Designing a minibinder against an amidohydrolase family protein

How can a small helical protein grip a surface where greasy side chains lie among asparagines and lysines? It has to cover the nonpolar groups while giving the polar ones partners to replace the water they lose. The target here is an amidohydrolase family protein from Dethiosulfatibacter aminovorans, and the binder has 68 residues. Every structure and binding effect below is computed, and none has been measured.

Target sequence: MDASIIFINGNIVTMDNGMIAEALAVENERILYVGDNSQAMKYLSVDTCVVNLKGKTITPVYNRTNPLGFIDDILREAAESNKDNRIYELLESMTLKASRDKKTGMIREGYLADIVVLDSNPLVLSFEMLESINLESVYIDGSLVYEATKREI

Starting binder: MEYVDEISEGIFILFYRDLKEEGYSDEEIDERMKNAIRSYLRHEYPDDSEVNEDLVKEVLEEVKEKAQ

Predicted complex (target, then binder):
Amino acid sequence: MDASIIFINGNIVTMDNGMIAEALAVENERILYVGDNSQAMKYLSVDTCVVNLKGKTITPVYNRTNPLGFIDDILREAAESNKDNRIYELLESMTLKASRDKKTGMIREGYLADIVVLDSNPLVLSFEMLESINLESVYIDGSLVYEATKREI
Amino acid sequence: MEYVDEISEGIFILFYRDLKEEGYSDEEIDERMKNAIRSYLRHEYPDDSEVNEDLVKEVLEEVKEKAQ
Repeated sequence: MDASIIFINGNIVTMDNGMIAEALAVENERILYVGDNSQAMKYLSVDTCVVNLKGKTITPVYNRTNPLGFIDDILREAAESNKDNRIYELLESMTLKASRDKKTGMIREGYLADIVVLDSNPLVLSFEMLESINLESVYIDGSLVYEATKREI
Repeated sequence: MEYVDEISEGIFILFYRDLKEEGYSDEEIDERMKNAIRSYLRHEYPDDSEVNEDLVKEVLEEVKEKAQ
């Protein structure tokens, strides 16, 4: 199988049984492979775009109709749960809701490539620091739908 | 080196070694490695005229040297 995009050198927060991966290969609209850098590179073809994440974080998109709303989704989940502010538990709750269709809400082989590239890892931040995260890019069905302006630091 | 950070260079080295272990011909390895390096460089430096086939070949030769 040949990837259309391979992301390497990243922190891939899959939300699939707590797995954290380094790399992600996308074939058209679907996730082809998620795992190790060198294994992902085996899906390379002449048309593949190789993206160096430089240690940045990928998460699933939880709401396809507002895919730039990653931070707002977490804040809304926290308010609705009236529970603690443990980010991983909030993401698990969001994942349970989003992944009911068994096609989205996780980074898993065969799922839709609906992903957000973040400049930092939400799982190592305090809840109060969430709004400091910047979305660098967003992909829906494996296609880039948002990219931050490169004039930023 | 200059255009490829240390971590990414390590990834290319591992990819090269994997292709060698799987028994691809030298020609096939060169083509796959060049494609990977070219795609990486074009994404990292989309408007840089210094990113050309000579640079891709230079990076590949450095990867091969360090993979020995």

The site spans a target helix (N37, S38, M41, K42), strands (I8, C49 to N52) and loops (N9, L44, V46, T48, K54). The binder's first helix faces the target helix, I8 and N9, while its second lies along the stretch from L44 to K54. Each step makes substitutions in the running best, which is initially the starting binder.

1. Problem: Determine whether the S8N+I11T+D18Y+Y40A variant is predicted to retain, exceed or fall short of the binding of the running best. Solution: It falls far short, with no reliable placement on the target. In the starting binder, S8 and Y40 hydrogen-bond to target N52, I11 rests against target I8, N9 and N37, and D18 is peripheral. Shrinking I11 and Y40 plausibly sacrifices packing, but no single substitution can be blamed.

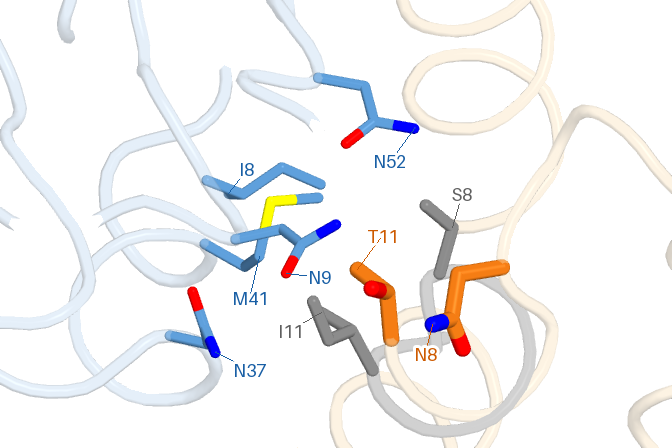
I11T and S8N overlaid on the earlier design's pose near target I8, N9, N37, M41 and N52, with old side chains gray, new ones orange and target residues blue. In every panel, a dashed line is a polar contact in that particular model; a bond that most other predictions lack is treated as absent in the text.

2. Problem: Say whether E22Y+S39I raises predicted binding. Solution: It doesn't; it lowers it sharply and leaves the pose uncertain. Binder E22 forms a salt bridge with target K42, which neutral tyrosine cannot reproduce. Binder S39 hydrogen-bonds to the backbone of target T48 and V50, so close to the chain that a branched isoleucine may not fit.

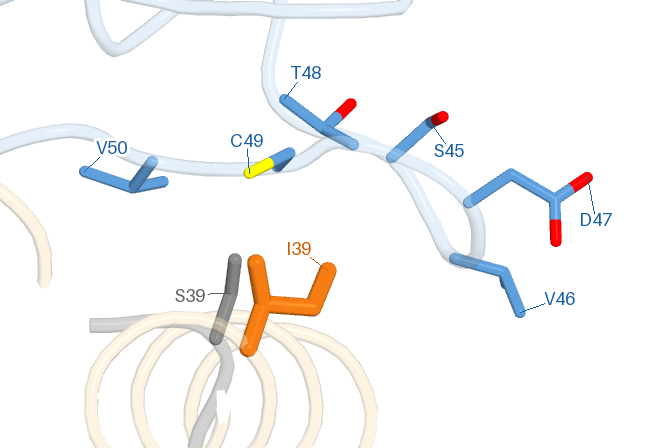
S39I beside target residues S45 through V50.

3. Problem: Tell me whether the A36L variant gains or loses modelled affinity for the target. Solution: It loses a great deal, and no dependable complex emerges. Binder A36, on the second helix, sits against target L44. Leucine suits that neighbor chemically, so the likely difficulty is a lack of room.

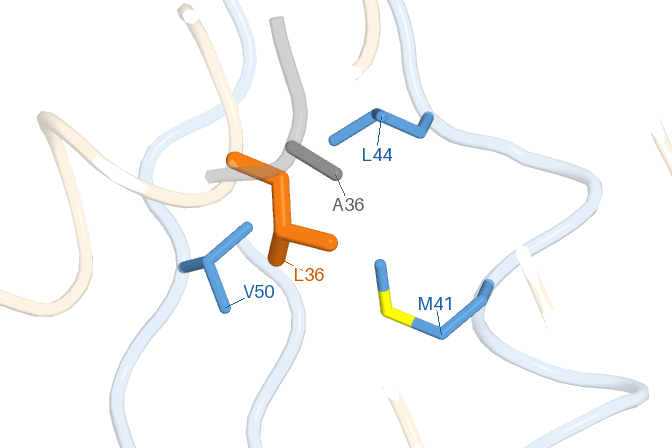
A36L with target M41, L44 and V50.

4. Problem: Is it correct to say that the S39D+E44N variant is expected to outbind the running best? Solution: Incorrect; it underperforms badly, and its position is unresolved. Aspartate brings a negative charge to where binder S39 meets the target backbone, and it cannot normally donate a hydrogen bond. Asparagine removes the charge that pairs binder E44 with target K54. Either could be costly.

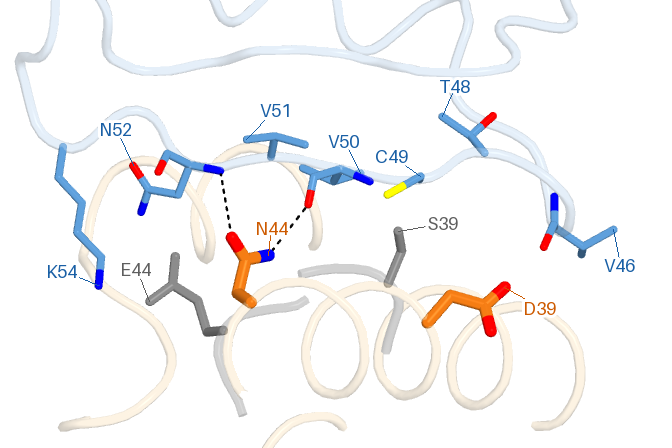
S39D and E44N with target V46, T48 through N52, and K54.

5. Problem: Does I11L+E44I reduce the binder's predicted affinity? Solution: Yes, it reduces it greatly, leaving no trustworthy pose. Leucine keeps binder position 11 nonpolar but presents a different shape to target I8, N9 and N37. Isoleucine at binder position 44 offers target K54 no charge partner. The two effects cannot be separated here.

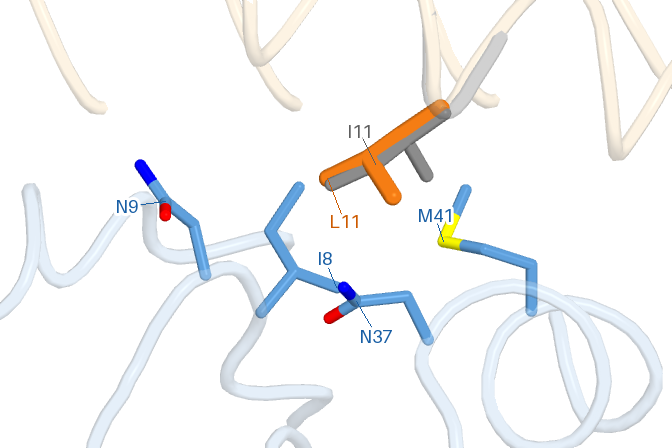
I11L overlaid on the earlier design's pose, near target I8, N9, N37 and M41.

6. Problem: Determine whether the R32M variant retains, exceeds or falls short of the computed binding of the running best. Solution: It falls short, though less severely than the earlier variants, and its placement is doubtful. Binder R32 only grazes target L44, so its contacts do not explain the loss. The starting binder remains the running best.

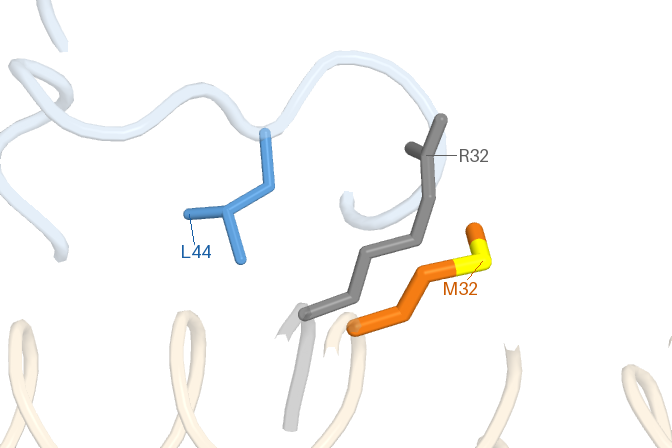
R32M next to target L44.

7. Problem: Say whether I7Q+D18E+R32K+A36G raises modelled binding. Solution: It does, by a wide margin, and this variant becomes the running best. Binder I7 merely leans on target N9, whereas Q7 adds a hydrogen bond, amide to amide. Binder E18 and K32 remain marginal, and G36 only brushes target L44 and V50. Elsewhere, binder S8 gains a hydrogen bond to target N9, F15 reaches target L44 and Y40 reaches target I8. Glycine may let the helix settle closer, consistent with step 3, but the credit belongs to the whole set.

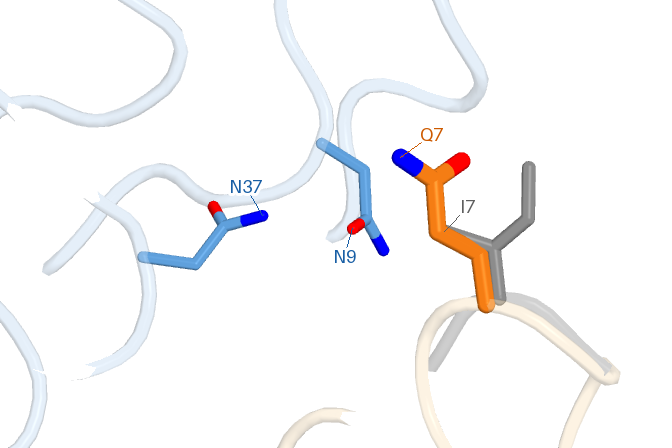
I7Q with target N9 and N37.

8. Problem: Tell me whether the Q7R+F15Y+E18V+E44I variant is predicted to gain or lose affinity. Solution: It loses heavily, with no clear binding arrangement. Arginine replaces the binder glutamine bonded to target N9, and tyrosine adds a hydroxyl to the ring lying on target M41 and L44. Valine and isoleucine remove acids near target K42 and K54. Together they shift the binder's charge toward positive, which may be unwelcome beside these lysines.

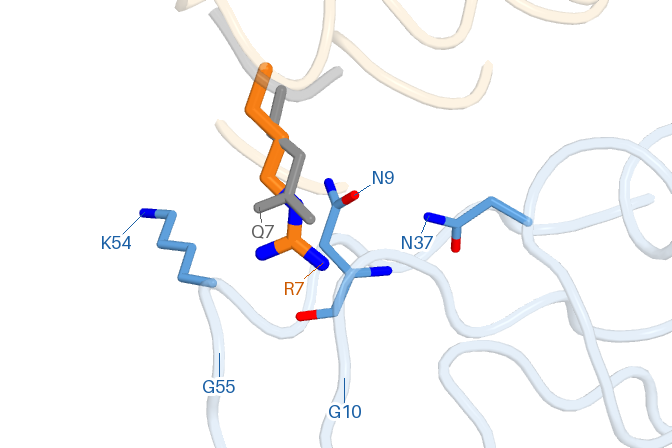
Q7R overlaid on the earlier design's pose, near target N9, G10, N37, K54 and G55.

9. Problem: Is it correct to say that the I11A+E44N variant outperforms the running best in predicted binding? Solution: Incorrect; it underperforms by a long way. Binder I11 spans target I8, N37 and M41, while alanine reaches only N37. Binder N44 gives up the salt bridge to target K54 and merely skims V50 and N52. Binder Q7 also loses its hydrogen bond to target N9. A new contact between binder E18 and target K42 evidently does not compensate.

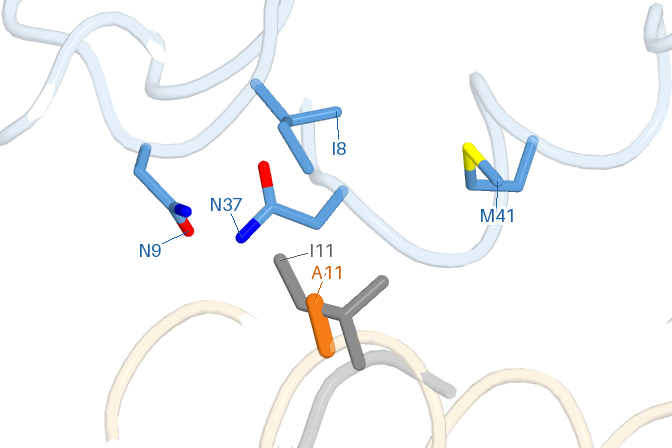
I11A with target I8, N9, N37 and M41.

10. Problem: Does Q7F+N35F reduce the binder's expected affinity? Solution: Yes, it reduces it steeply, and the binder cannot be placed with assurance. Phenylalanine cannot make the hydrogen bond that binder Q7 offers target N9. At binder position 35, where asparagine rests on target V46, a ring may be too bulky despite its nonpolar neighbor.

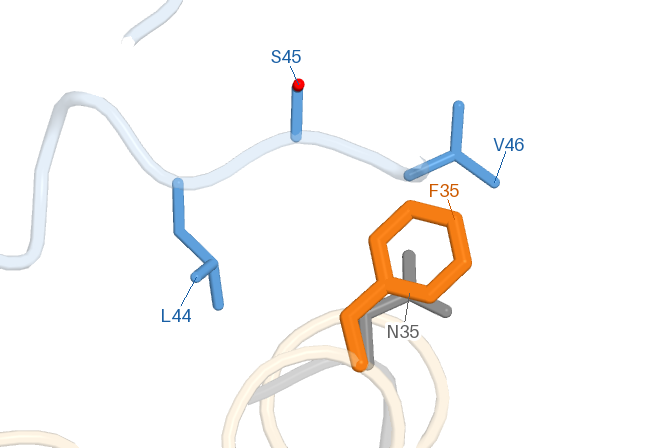
N35F with target L44, S45 and V46.

11. Problem: Determine whether the S39A variant is predicted to retain, exceed or fall short of the binding of the running best. Solution: It exceeds it and becomes the running best. Binder S39 hydrogen-bonds to the backbone of target T48 and V50; alanine gives up those bonds and nestles against C49 and V50. Serine's bonds may not repay the cost of stripping water from its hydroxyl, and alanine also favors helices. A preference for a small nonpolar group fits steps 2 and 4 too.

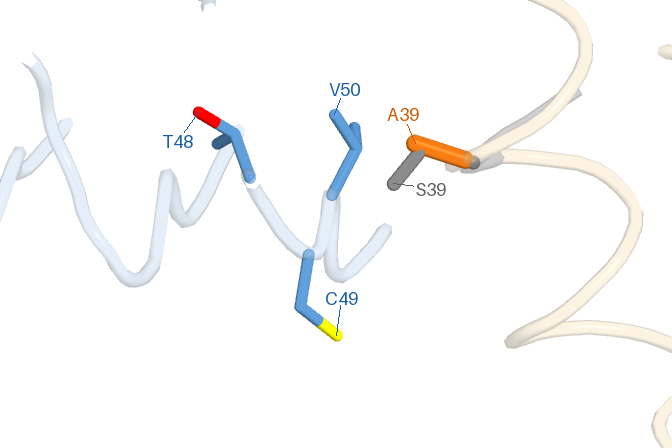
S39A with target T48, C49 and V50.

12. Problem: Say whether Q7E+E18K+Y40F+E44L raises computed binding. Solution: It doesn't; it lowers it substantially, and no convincing pose remains. Phenylalanine keeps the ring that binder Y40 lays on target I8, V50 and N52, but lacks the hydroxyl for bonding to N52. Leucine cannot pair with target K54, lysine puts a like charge near target K42, and glutamate adds a charge beside target N9. Their individual costs are unknown.

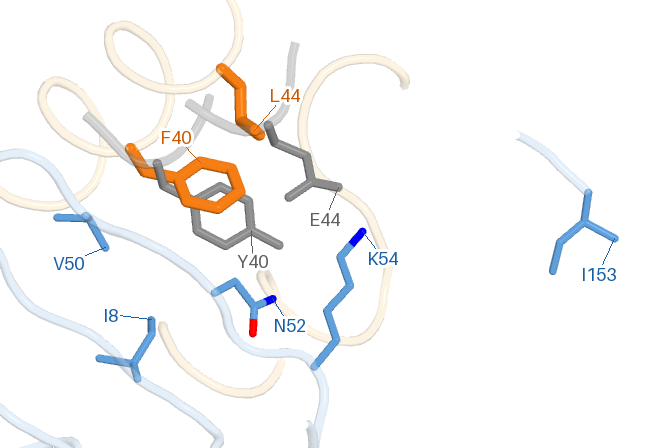
Y40F and E44L with target I8, V50, N52, K54 and I153.

13. Problem: Tell me whether the F12V variant gains or loses predicted affinity. Solution: It loses a great deal. Binder F12, on the first helix, lies against target M41, while valine makes no lasting contact with the target. Binder Y40 also loses touch with target I8, although E18 gains a salt bridge to target K42. The large ring may both cover methionine and brace the binder's helices.

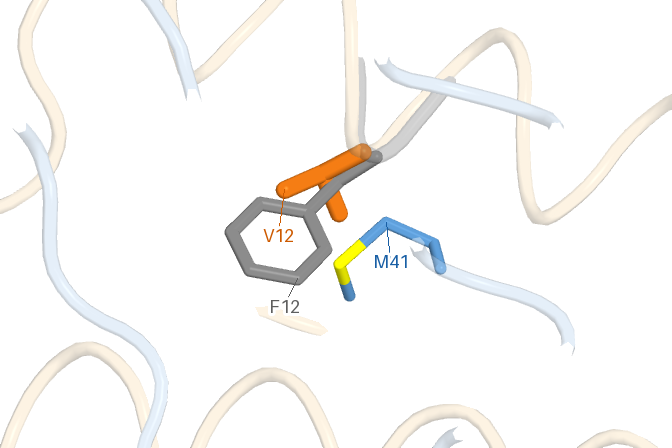
F12V beside target M41.

14. Problem: Is it correct to say that the I11V+E22D variant outperforms the running best in modelled binding? Solution: Correct; it outperforms it and takes its place. Both side chains shorten by one carbon. Binder V11 keeps contact with target N37 but lets go of I8, and D22 preserves the salt bridge to target K42. That lysine now also meets binder F15, which leaves target L44, and binder E18, which adds packing and a salt bridge. This closer fit around K42 may explain the gain, though neither substitution is tested alone.

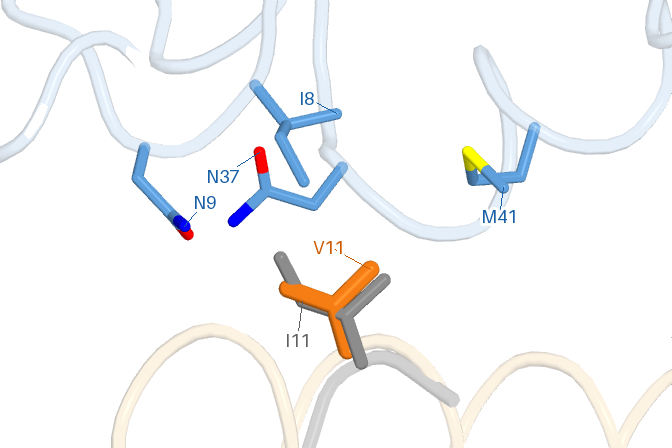
I11V with target I8, N9, N37 and M41.

15. Problem: Does F12L+F15H+G36P+A39P reduce the binder's predicted affinity? Solution: Yes, it reduces it drastically, with no credible docked position. Leucine shrinks binder F12, by now only lightly touching target M41, and histidine puts a polar ring where binder F15 covers target M41 and K42. The prolines lack backbone amide hydrogens and probably distort the second helix where it passes target V50.

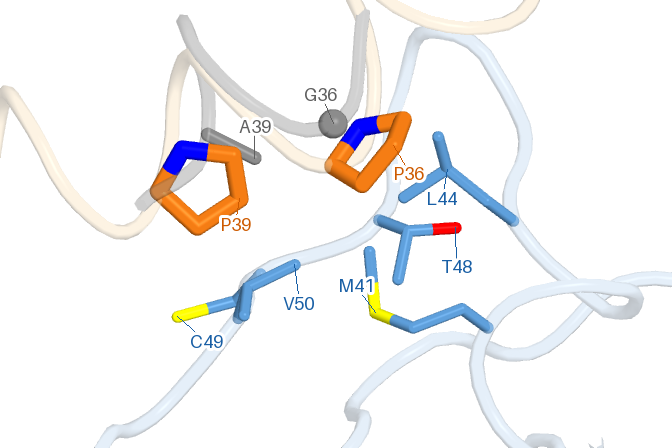
A39P and G36P overlaid on the earlier design's pose, near target M41, L44, T48, C49 and V50.

16. Problem: Determine whether the S8M variant retains, exceeds or falls short of the expected binding of the running best. Solution: It falls far short. Binder S8 hydrogen-bonds to target N9 and N52, while methionine only presses against I8 and N52. Binder D5 loses its bond to target N52, and binder F15 and E18 lose their packing on target K42, with F15 returning to target L44. A small polar side chain seems necessary between these asparagines.

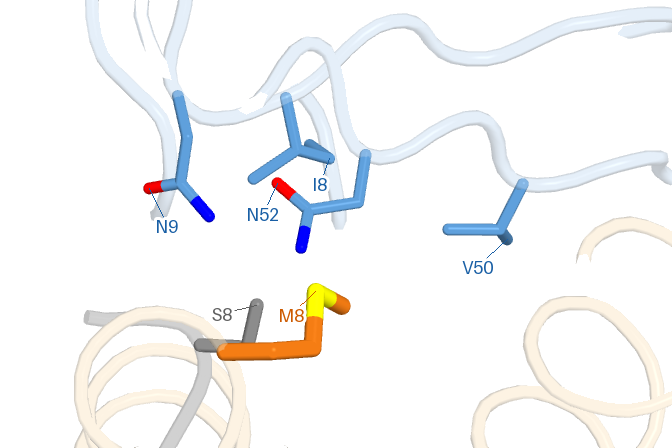
S8M with target I8, N9, V50 and N52.

The best design overall comes from step 14 and carries I7Q+I11V+D18E+E22D+R32K+A36G+S39A. It is predicted to bind far better than the starting binder, and its interface is modelled with confidence.

Final binder: MEYVDEQSEGVFILFYRELKEDGYSDEEIDEKMKNGIRAYLRHEYPDDSEVNEDLVKEVLEEVKEKAQ

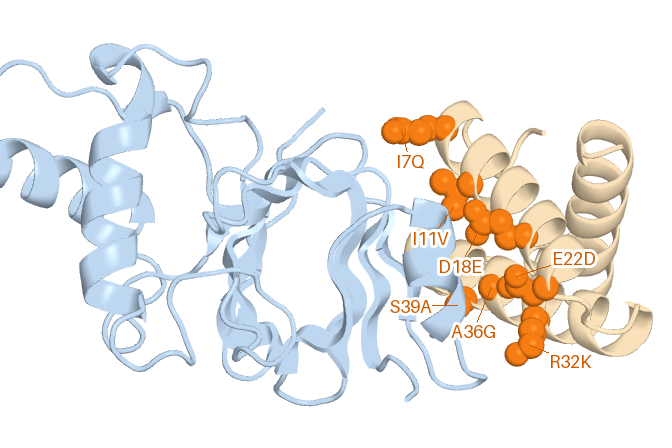
The whole final complex, with the target pale blue, the binder pale orange and side chains that differ from the start as orange spheres.

What does this target want from a binder? The predictions favor polar partners for its asparagines: binder D5, S8 and Y40 bond to target N52, S8 also bonds to N9, and Q7 lies against N9. They favor acids at its lysines, with binder E18 and D22 at target K42 and binder E44 at target K54. Every variant lacking that last acid fares much worse, though each carries other substitutions.

Nonpolar packing in the favored design comes from binder V11 on target N37, F15 on M41 and K42, and the Y40 ring on I8 and V50, with binder H43 covering target C49 and V51. The predictions also favor keeping the ring of binder F12 and using very small residues on the second helix, glycine at 36 and alanine at 39.

The clearest things to avoid are added bulk at binder positions 8 and 36 and shrinking F12 to valine. Evidence from combined substitutions also argues against large or charged groups at 39, prolines in the second helix, and removing the acids that face the target's lysines.